The target is an AsmA-like C-terminal domain-containing protein from Reyranella.

Target sequence: MRGTGRLAGSDGQAFGPADYDVDGYLMNTGRVVASGELRMPAEALTLAFGRNDLRLFTEDLGVLTVRFSGKRQNPNEEAAHIDVTEGLPPAKKWRH

Starting antibody Fv, with heavy (HC) and light (LC) chains each numbered sequentially: VH: EVQLVESGGGLVQPGGSLRLSCAASGLHTQQEHDRWVRQAPGKGLEWVSLINQLDNTLYADSVKGRFIISRHNSKNILYLQMNSLRAEDTAVYFCARYDSDTNKSVWGQGTAVTVSA VL: DIQLTQSPSFLSASVGDRVTITCRASQGIDIDLAWYQQKPGRAPKLLIYAAKILASGVPSRFSGSGSGTVFTLTISSLQPEDFATYYCQQLYKPPYTFGQGTKLEIK

Predicted starting complex, target first:
């Protein structure tokens, strides 16, 4: 699943546009989750990294709950690993 | 349920310095996304500065180079060091926090700074 | 810097009225706009973020809309506790500027 959105926190802080590229998984519990990459300007990632309330307002998938899942070792990088924990469409829409 | 209390405001002459403090209640050890917002008497709100969970900082152009946001993690205190103060810095200064435990914005009551000859 | 202009600057209304406040940005800010309520002698309170998302604990009579350069805050039926000053704030790029405020008073 690839697309674009805007990242924000629940206190109103916005982090700007982001490109996502994530792979979805159906859990044994019936939950749908995903993991992959979020691409943003390096300064925006630096501001957003460490938040646990991030929502990605996407053009195509609605509002996703996301969390950074790796370390930020290079502050000039424009990509970071994310997990998508809520808001994904039903599994049959993205599985072939 | 975290409470923020600002202190350190007062009367100061132009060119002087003040350090504002914002003490957070509770036993939190994690760094938060914190900010300063000020309000001149009878005027609107003005964003001043922020410090995020990773100690990255941003400043309004009007205070850049004169004000320094910082914190003492173990004391759970946010600071604003204000140098080279000007009459236009006269305001009530509020601290605000994104509280990562409740996912809510929390604000202090404000501390007044008056810059006058 | 991005300038935000609110209209009206002053509004007089009665309990039960529907009220609309407009915030206009000097350039496009997508959805990166928040609304705050402030009562005299008190700190601001977040009402709306991302143009239309209600903050936690905010009554459903408050709503936000808009994108790009024009945004609105609507109170569908005014309550006595809603008489306050309202500010918009852009979070598109620093400095994160506020509008000049709209003072809402009882008629």
């Amino acid at each position: 699943m690839r697309g674009t959105g805007r990242l924000a926190g629940s206190d109103g802080q916005a982090f700007g546009p982001a490109d996502y590229d994530v792979d979805g998984y159906l859990m044994n519990t019936g939950r749908v989750v995903a993991s992959g990459e979020l691409r943003m300007p390096a300064e925006a990632l630096t501001l957003a990294f460490g938040r646990n309330d991030l929502r990605l307002f996407t053009e195509d998938l609605g509002v996703l709950t996301v969390r950074f899942s790796g370390k930020r070792q290079n502050p000039n990088e424009e990509a970071a690993h994310i997990d998508v924990t809520e808001g994904l469409p039903p599994a049959k829409k993205w599985r072939h | 349920e975290v409470q923020l209390v600002e202190s350190g405001g007062g009367l100061v002459q132009p060119g002087g310095s003040l350090r504002l403090s914002c003490a957070a209640s509770g036993l939190h050890t994690q760094q938060e996304h914190d900010r300063w917002v000020r309000q001149a008497p009878g005027k609107g709100l003005e964003w001043v500065s922020l410090i995020n969970q990773l100690d990255n900082t941003l400043y309004a152009d009007s205070v850049k180079g004169r004000f320094i946001i910082s914190r003492h993690n173990s004391k759970n205190i946010l600071y604003l060091q204000m140098n080279s103060l000007r009459a236009e810095d006269t305001a009530v200064y509020f601290c605000a926090r994104y509280d990562s435990d409740t996912n809510k914005s929390v604000w202090g009551q404000g501390t007044a700074v008056t810059v006058s000859a | 810097d991005i300038q935000l202009t609110q209209s009206p600057s002053f509004l007089s209304a009665s309990v039960g009225d529907r009220v609309t406040i407009t915030c206009r940005a000097s350039q496009g800010i997508d959805i990166d706009l928040a609304w705050y309520q402030q009562k005299p002698g008190r700190a601001p309170k977040l009402l709306i973020y991302a143009a239309k998302i209600l903050a936690s604990g905010v009554p459903s009579r408050f709503s936000g809309s808009g994108s790009g350069t024009v945004f609105t805050l609507t109170i569908s039926s005014l309550q006595p506790e809603d008489f306050a000053t309202y500010y918009c704030q852009q979070l598109y790029k620093p400095p994160y500027t506020f509008g000049q405020g709209t003072k809402l008073e009882i008629k």

All structures and binding outcomes here are computed predictions, not measurements.

## Mutant 1

HC Leu54 rests on target Phe49, HC Ser100 grazes target Asn52, and LC Lys52 has no steady partner. What happens with glutamate, aspartate and tryptophan in their respective places?

Prediction: The modelled interface deteriorates sharply. No reliable pose emerges, so contacts cannot show which substitution is responsible.

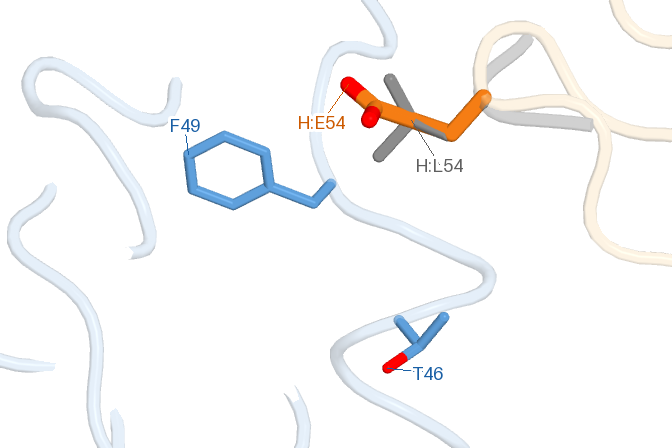
Glutamate in place of HC Leu54 near target Thr46 and Phe49, with the old side chain gray, the new orange and the target blue. Dashes in these pictures mark polar contacts in a single prediction; the text counts only contacts that most of the models share.

## Mutant 2

HC Leu54 and Leu58 lie against target Phe49 and Leu47, respectively. Can valine in place of Leu54 and phenylalanine in place of Leu58 serve there?

Prediction: The calculation strongly disfavors the pair. Again the pose is uncertain. Both residues stay hydrophobic, so shape may matter.

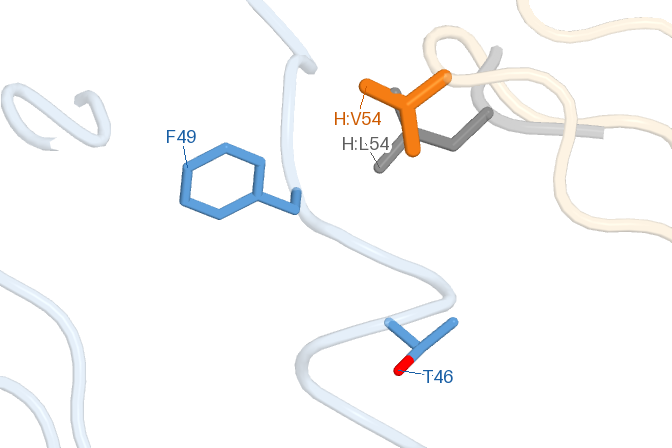
Valine in place of HC Leu54, near target Thr46 and Phe49.

## Mutant 3

HC Tyr98 touches target Asp11, Arg51 and Asp53, while LC Ile53 meets target Phe57. What about threonine in place of Tyr98 and tryptophan in place of Ile53?

Prediction: The modelled interface improves, making this the parent sequence. Thr98 hydrogen-bonds to Asp11, and Trp53 spreads across the target's strand residues Arg55, Phe57 and Val63. Either the polar bond or the broader packing could help.

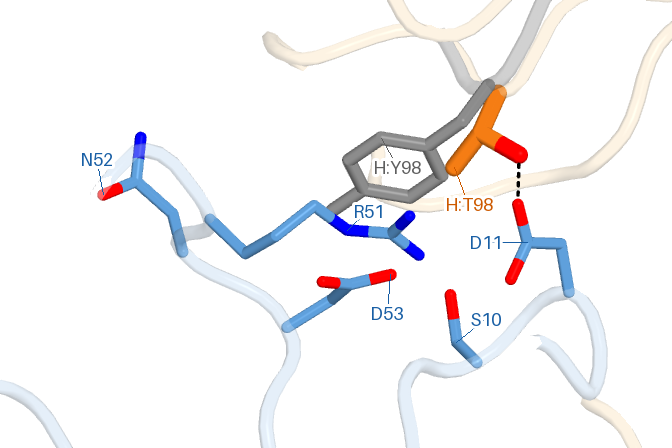
Threonine in place of HC Tyr98, with target Asp11, Arg51 and Asp53.

## Mutant 4

LC Leu91, in CDR-L3, sits against target Gln13 and Ala14. How does proline fare in its place?

Prediction: The calculation favors it, and it joins the parent sequence. Pro91 also touches target Gly12, and its rigid ring may shape CDR-L3 to fit this loop. Target Asp11 exchanges its bonds to HC Arg35 and Thr98 for one to HC His33.

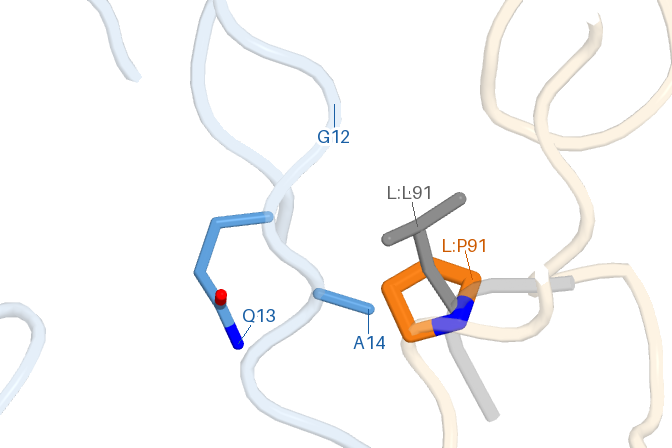
Proline in place of LC Leu91, beside target Gly12, Gln13 and Ala14.

## Mutant 5

HC His33 hydrogen-bonds to target Asp11 and Arg51, HC Ser100 to the backbone of target Asn52 and Asp53, and LC Trp53 covers the Phe57 patch. What follows from phenylalanine in place of His33, asparagine in place of Ser100 and isoleucine in place of Trp53?

Prediction: The modelled interface holds level, and the parent sequence stays. Phe33 packs against target Gln13, Phe15, Leu47 and Arg51, Asn100 bonds to the target backbone at Gly50 and Asn52, and Ile53 keeps only Phe57. Gains and losses may cancel.

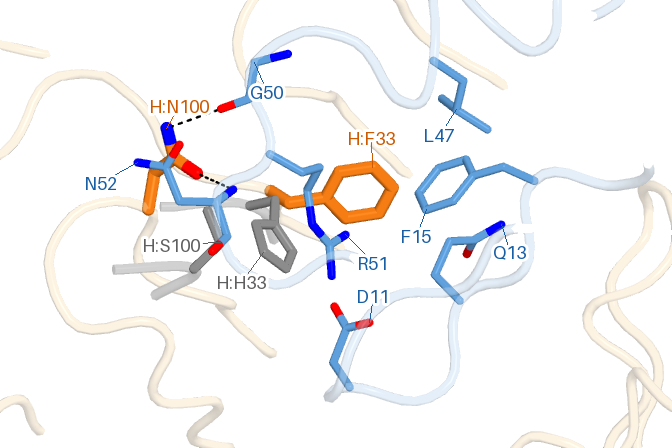
Phenylalanine in place of HC His33 and asparagine in place of HC Ser100, with target Phe15, Leu47, Arg51 and Asn52.

## Mutant 6

HC Leu54, LC Ala50 and LC Tyr92 contact target Phe49, Phe57 and Arg6, respectively. What if methionine, valine and histidine take their places, in that order?

Prediction: This mutant is disfavored by the calculation. Met54 adds target Gly50 and Val50 retains Phe57, but His92 hardly reaches Arg6. Looser contact there may contribute, though no substitution is isolated.

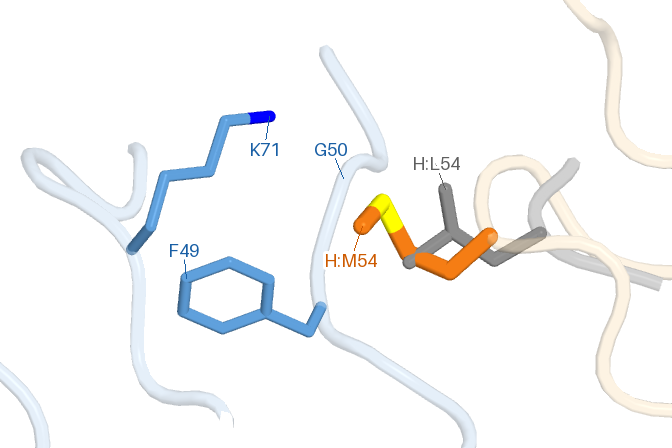
Methionine in place of HC Leu54, near target Phe49 and Gly50.

## Mutant 7

HC Gln53 bonds to target Phe49's backbone and touches target Arg51, while LC Asp32 forms a salt bridge with target Arg6. What comes of glutamate in place of Gln53 and asparagine in place of Asp32?

Prediction: The modelled interface deteriorates greatly. Glu53 pairs with Arg51 but loses the backbone bond and approaches target Asp53, a like charge. Neutral Asn32 gives up Arg6. Both changes plausibly cost more than the new salt bridge returns.

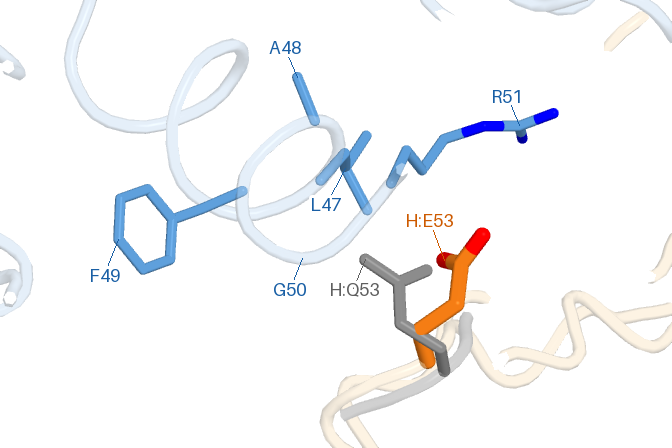
Glutamate in place of HC Gln53, near target Phe49 and Arg51.

## Mutant 8

LC Lys52, in CDR-L2, makes no lasting contact. Does tryptophan in its place make a difference by itself?

Prediction: The calculation is indifferent, so lysine stays. Trp52 reaches target Phe57 and Val63, perhaps redundantly, since LC Trp53 already covers them. Some HC hydrogen bonds disappear.

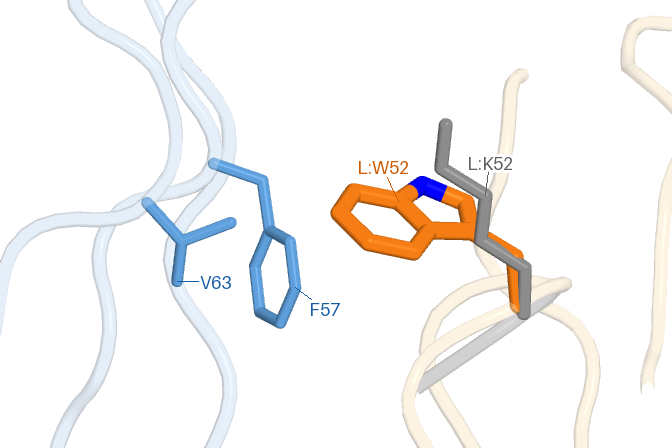
Tryptophan in place of LC Lys52, with target Phe57 and Val63.

## Mutant 9

HC Leu54 touches target Phe49, HC Ser105 skims target Asp11, and LC Tyr92 leans on target Arg6. How do glutamate in place of Leu54, threonine in place of Ser105 and aspartate in place of Tyr92 fare?

Prediction: The modelled interface improves, and all three enter the parent sequence. Asp92 forms a salt bridge with Arg6, touches target Ala14 and bonds to target Gly16's backbone. Glu54 has no steady contact and Thr105 remains peripheral, so Asp92 is the likeliest, though unproven, contributor.

With Glu54 and LC Trp52 each tolerated elsewhere, suspicion for mutant 1 shifts to HC Asp100, possibly repelled by target Asp53.

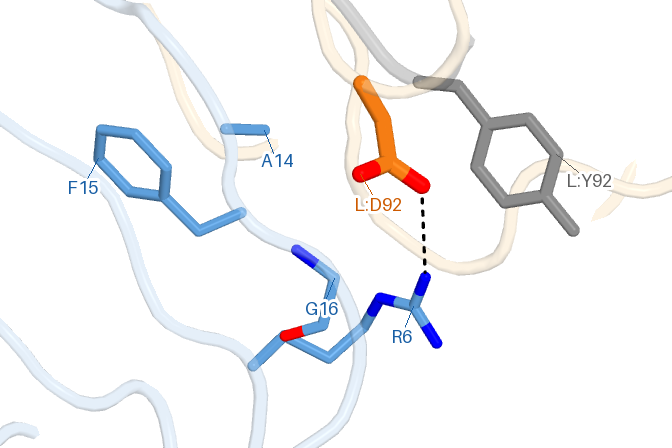
Aspartate in place of LC Tyr92, with target Arg6, Ala14 and Gly16.

## Mutant 10

HC Ser100 meets target Arg51 and Asp53, LC Ile31 meets target Arg6 and Phe57, and LC Tyr96 hydrogen-bonds to target Gln13. What is the effect of glycine, valine and phenylalanine in their respective places?

Prediction: The trio is heavily disfavored by the calculation. Gly100 loses a backbone bond to Asp53, Val31 loses Phe57 and only brushes Arg6, and Phe96 packs without a hydrogen bond. The smaller residues at 100 and 31 may loosen the fit.

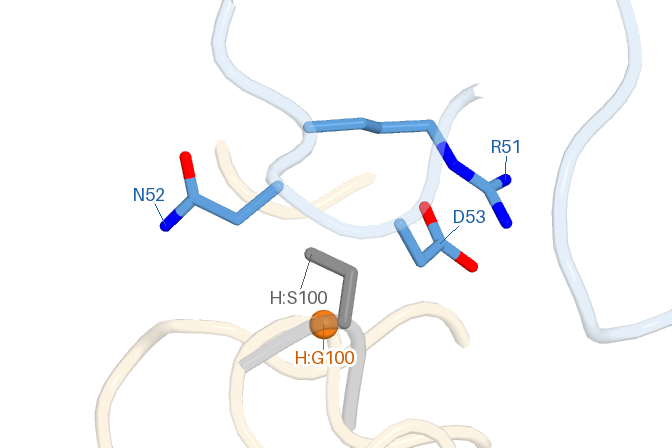
Glycine in place of HC Ser100, near target Arg51, Asn52 and Asp53.

## Mutant 11

HC Asn56 rests on target Thr46, and LC Tyr96 bonds to target Gln13. What happens with aspartate in place of Asn56 and arginine in place of Tyr96?

Prediction: A large deterioration of the modelled interface follows. Asp56 keeps Thr46, but Arg96 scarcely touches Gln13 or target Leu47. Lost ring packing, or new charges without partners, could be responsible.

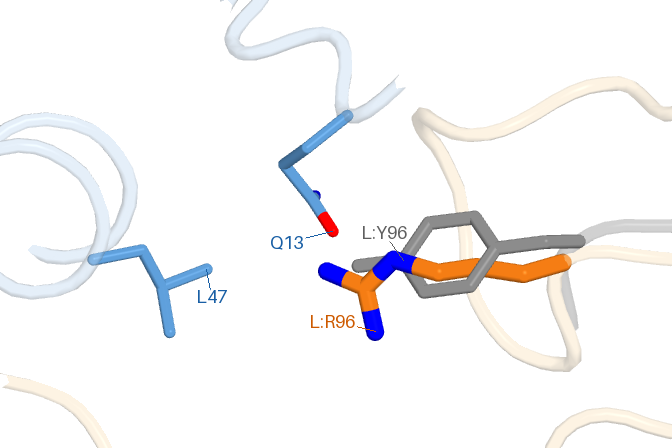
Arginine in place of LC Tyr96, near target Gln13 and Leu47.

## Mutant 12

LC Asp92 engages target Arg6, Ala14 and Gly16. Does the extra length of glutamate in its place matter?

Prediction: The modelled interface fares much the same, and aspartate stays. Glu92 touches Ala14 and Gly16 without the salt bridge or hydrogen bond, suggesting that neither is essential. Negative charge near Arg6 may suffice.

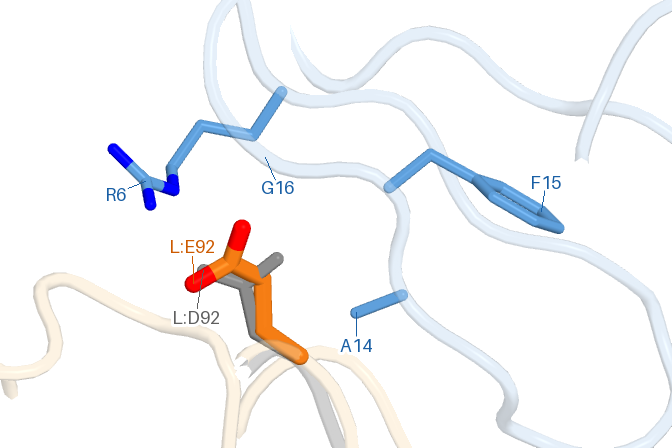
Glutamate in place of LC Asp92, with target Arg6, Ala14 and Gly16.

## Mutant 13

HC Asn103 touches target Ser10 and Asp53, LC Trp53 covers the Phe57 patch, and LC Pro91's backbone bonds to target Gln13 and Ala14. What about glutamine in place of Asn103, isoleucine in place of Trp53 and leucine in place of Pro91?

Prediction: The modelled interface deteriorates. Gln103 keeps the same partners, Ile53 loses target Arg55 and Val63, and Leu91 lacks the backbone bonds. Losing proline probably contributes, given mutant 4.

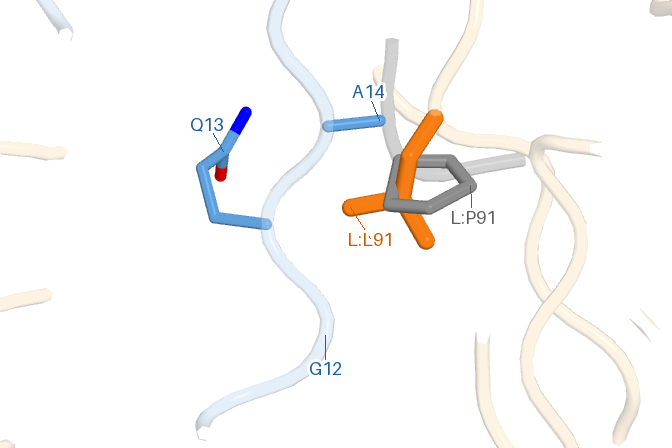
Leucine in place of LC Pro91, beside target Gly12, Gln13 and Ala14.

## Mutant 14

HC Arg35 forms a salt bridge with target Asp11, while LC Pro91 holds the adjoining Gly12–Ala14 stretch. How does asparagine in place of Arg35 combine with leucine in place of Pro91?

Prediction: The calculation disfavors this by a wide margin. It finds no dependable pose. Because earlier designs dock with Leu91, removing the positive charge near Asp11 likely adds to the damage.

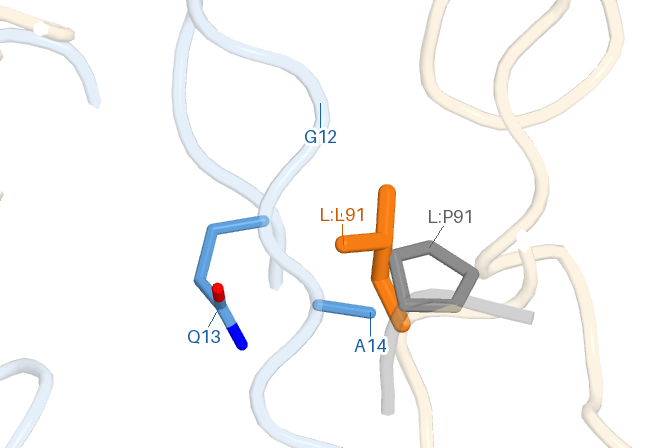
Leucine in place of LC Pro91, laid onto the parent's pose beside target Gly12, Gln13 and Ala14.

## Mutant 15

HC Ser100 lies against target Arg51 and Asp53, and LC Tyr96 bonds to target Gln13. What results from asparagine in place of Ser100 and phenylalanine in place of Tyr96?

Prediction: The modelled interface neither gains nor loses appreciably, so the parent sequence stands. Asn100 bonds to the target backbone at Gly50 and Asn52, and Phe96 still packs against Gln13. The tyrosine hydroxyl seems dispensable here, pointing to Gly100 or Val31 in mutant 10.

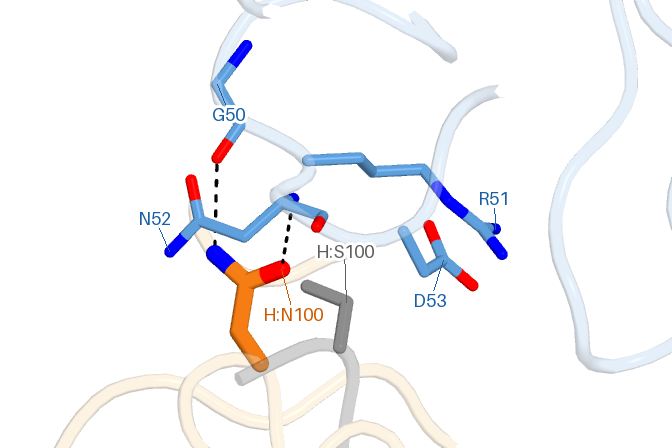
Asparagine in place of HC Ser100, with target Gly50, Arg51, Asn52 and Asp53.

## What the target wants

Mutant 9 is best overall, with a confidently modelled interface that the calculation favors far above the start. It carries HC Glu54, Thr98 and Thr105, and LC Trp53, Pro91 and Asp92.

Final sequence: VH: EVQLVESGGGLVQPGGSLRLSCAASGLHTQQEHDRWVRQAPGKGLEWVSLINQEDNTLYADSVKGRFIISRHNSKNILYLQMNSLRAEDTAVYFCARTDSDTNKTVWGQGTAVTVSA VL: DIQLTQSPSFLSASVGDRVTITCRASQGIDIDLAWYQQKPGRAPKLLIYAAKWLASGVPSRFSGSGSGTVFTLTISSLQPEDFATYYCQQPDKPPYTFGQGTKLEIK

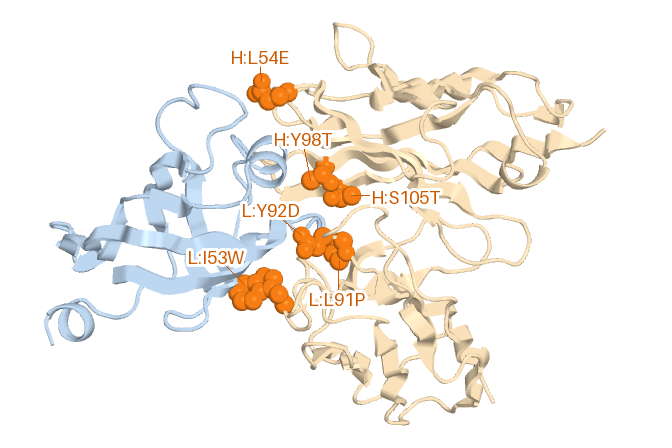
The final complex, with the target pale blue, the binder pale orange and the substituted side chains as orange spheres.

The predictions favor acidic side chains around target Arg6, supplied by LC Asp30, Asp32 and an acid at 92, and a positive one, HC Arg35, near target Asp11, with compact HC Thr98 alongside. Along target Gly12–Ala14, they favor proline at LC 91, the only improvement isolated to one substitution, and an aromatic ring at LC 96.

The target's Phe57 patch suits hydrophobic cover from LC Ile31, Tyr49 and Trp53, though another tryptophan brings no predicted gain. Its Thr46–Asp53 stretch suits neutral hydrogen-bonding residues, namely HC Asn52, Gln53 and serine or asparagine at 100, with HC Leu58 against target Leu47.

On the evidence of combined substitutions, the predictions argue against acids at HC 53 or 100, glycine at HC 100, arginine at LC 96, and removing the charge of LC Asp32 or HC Arg35.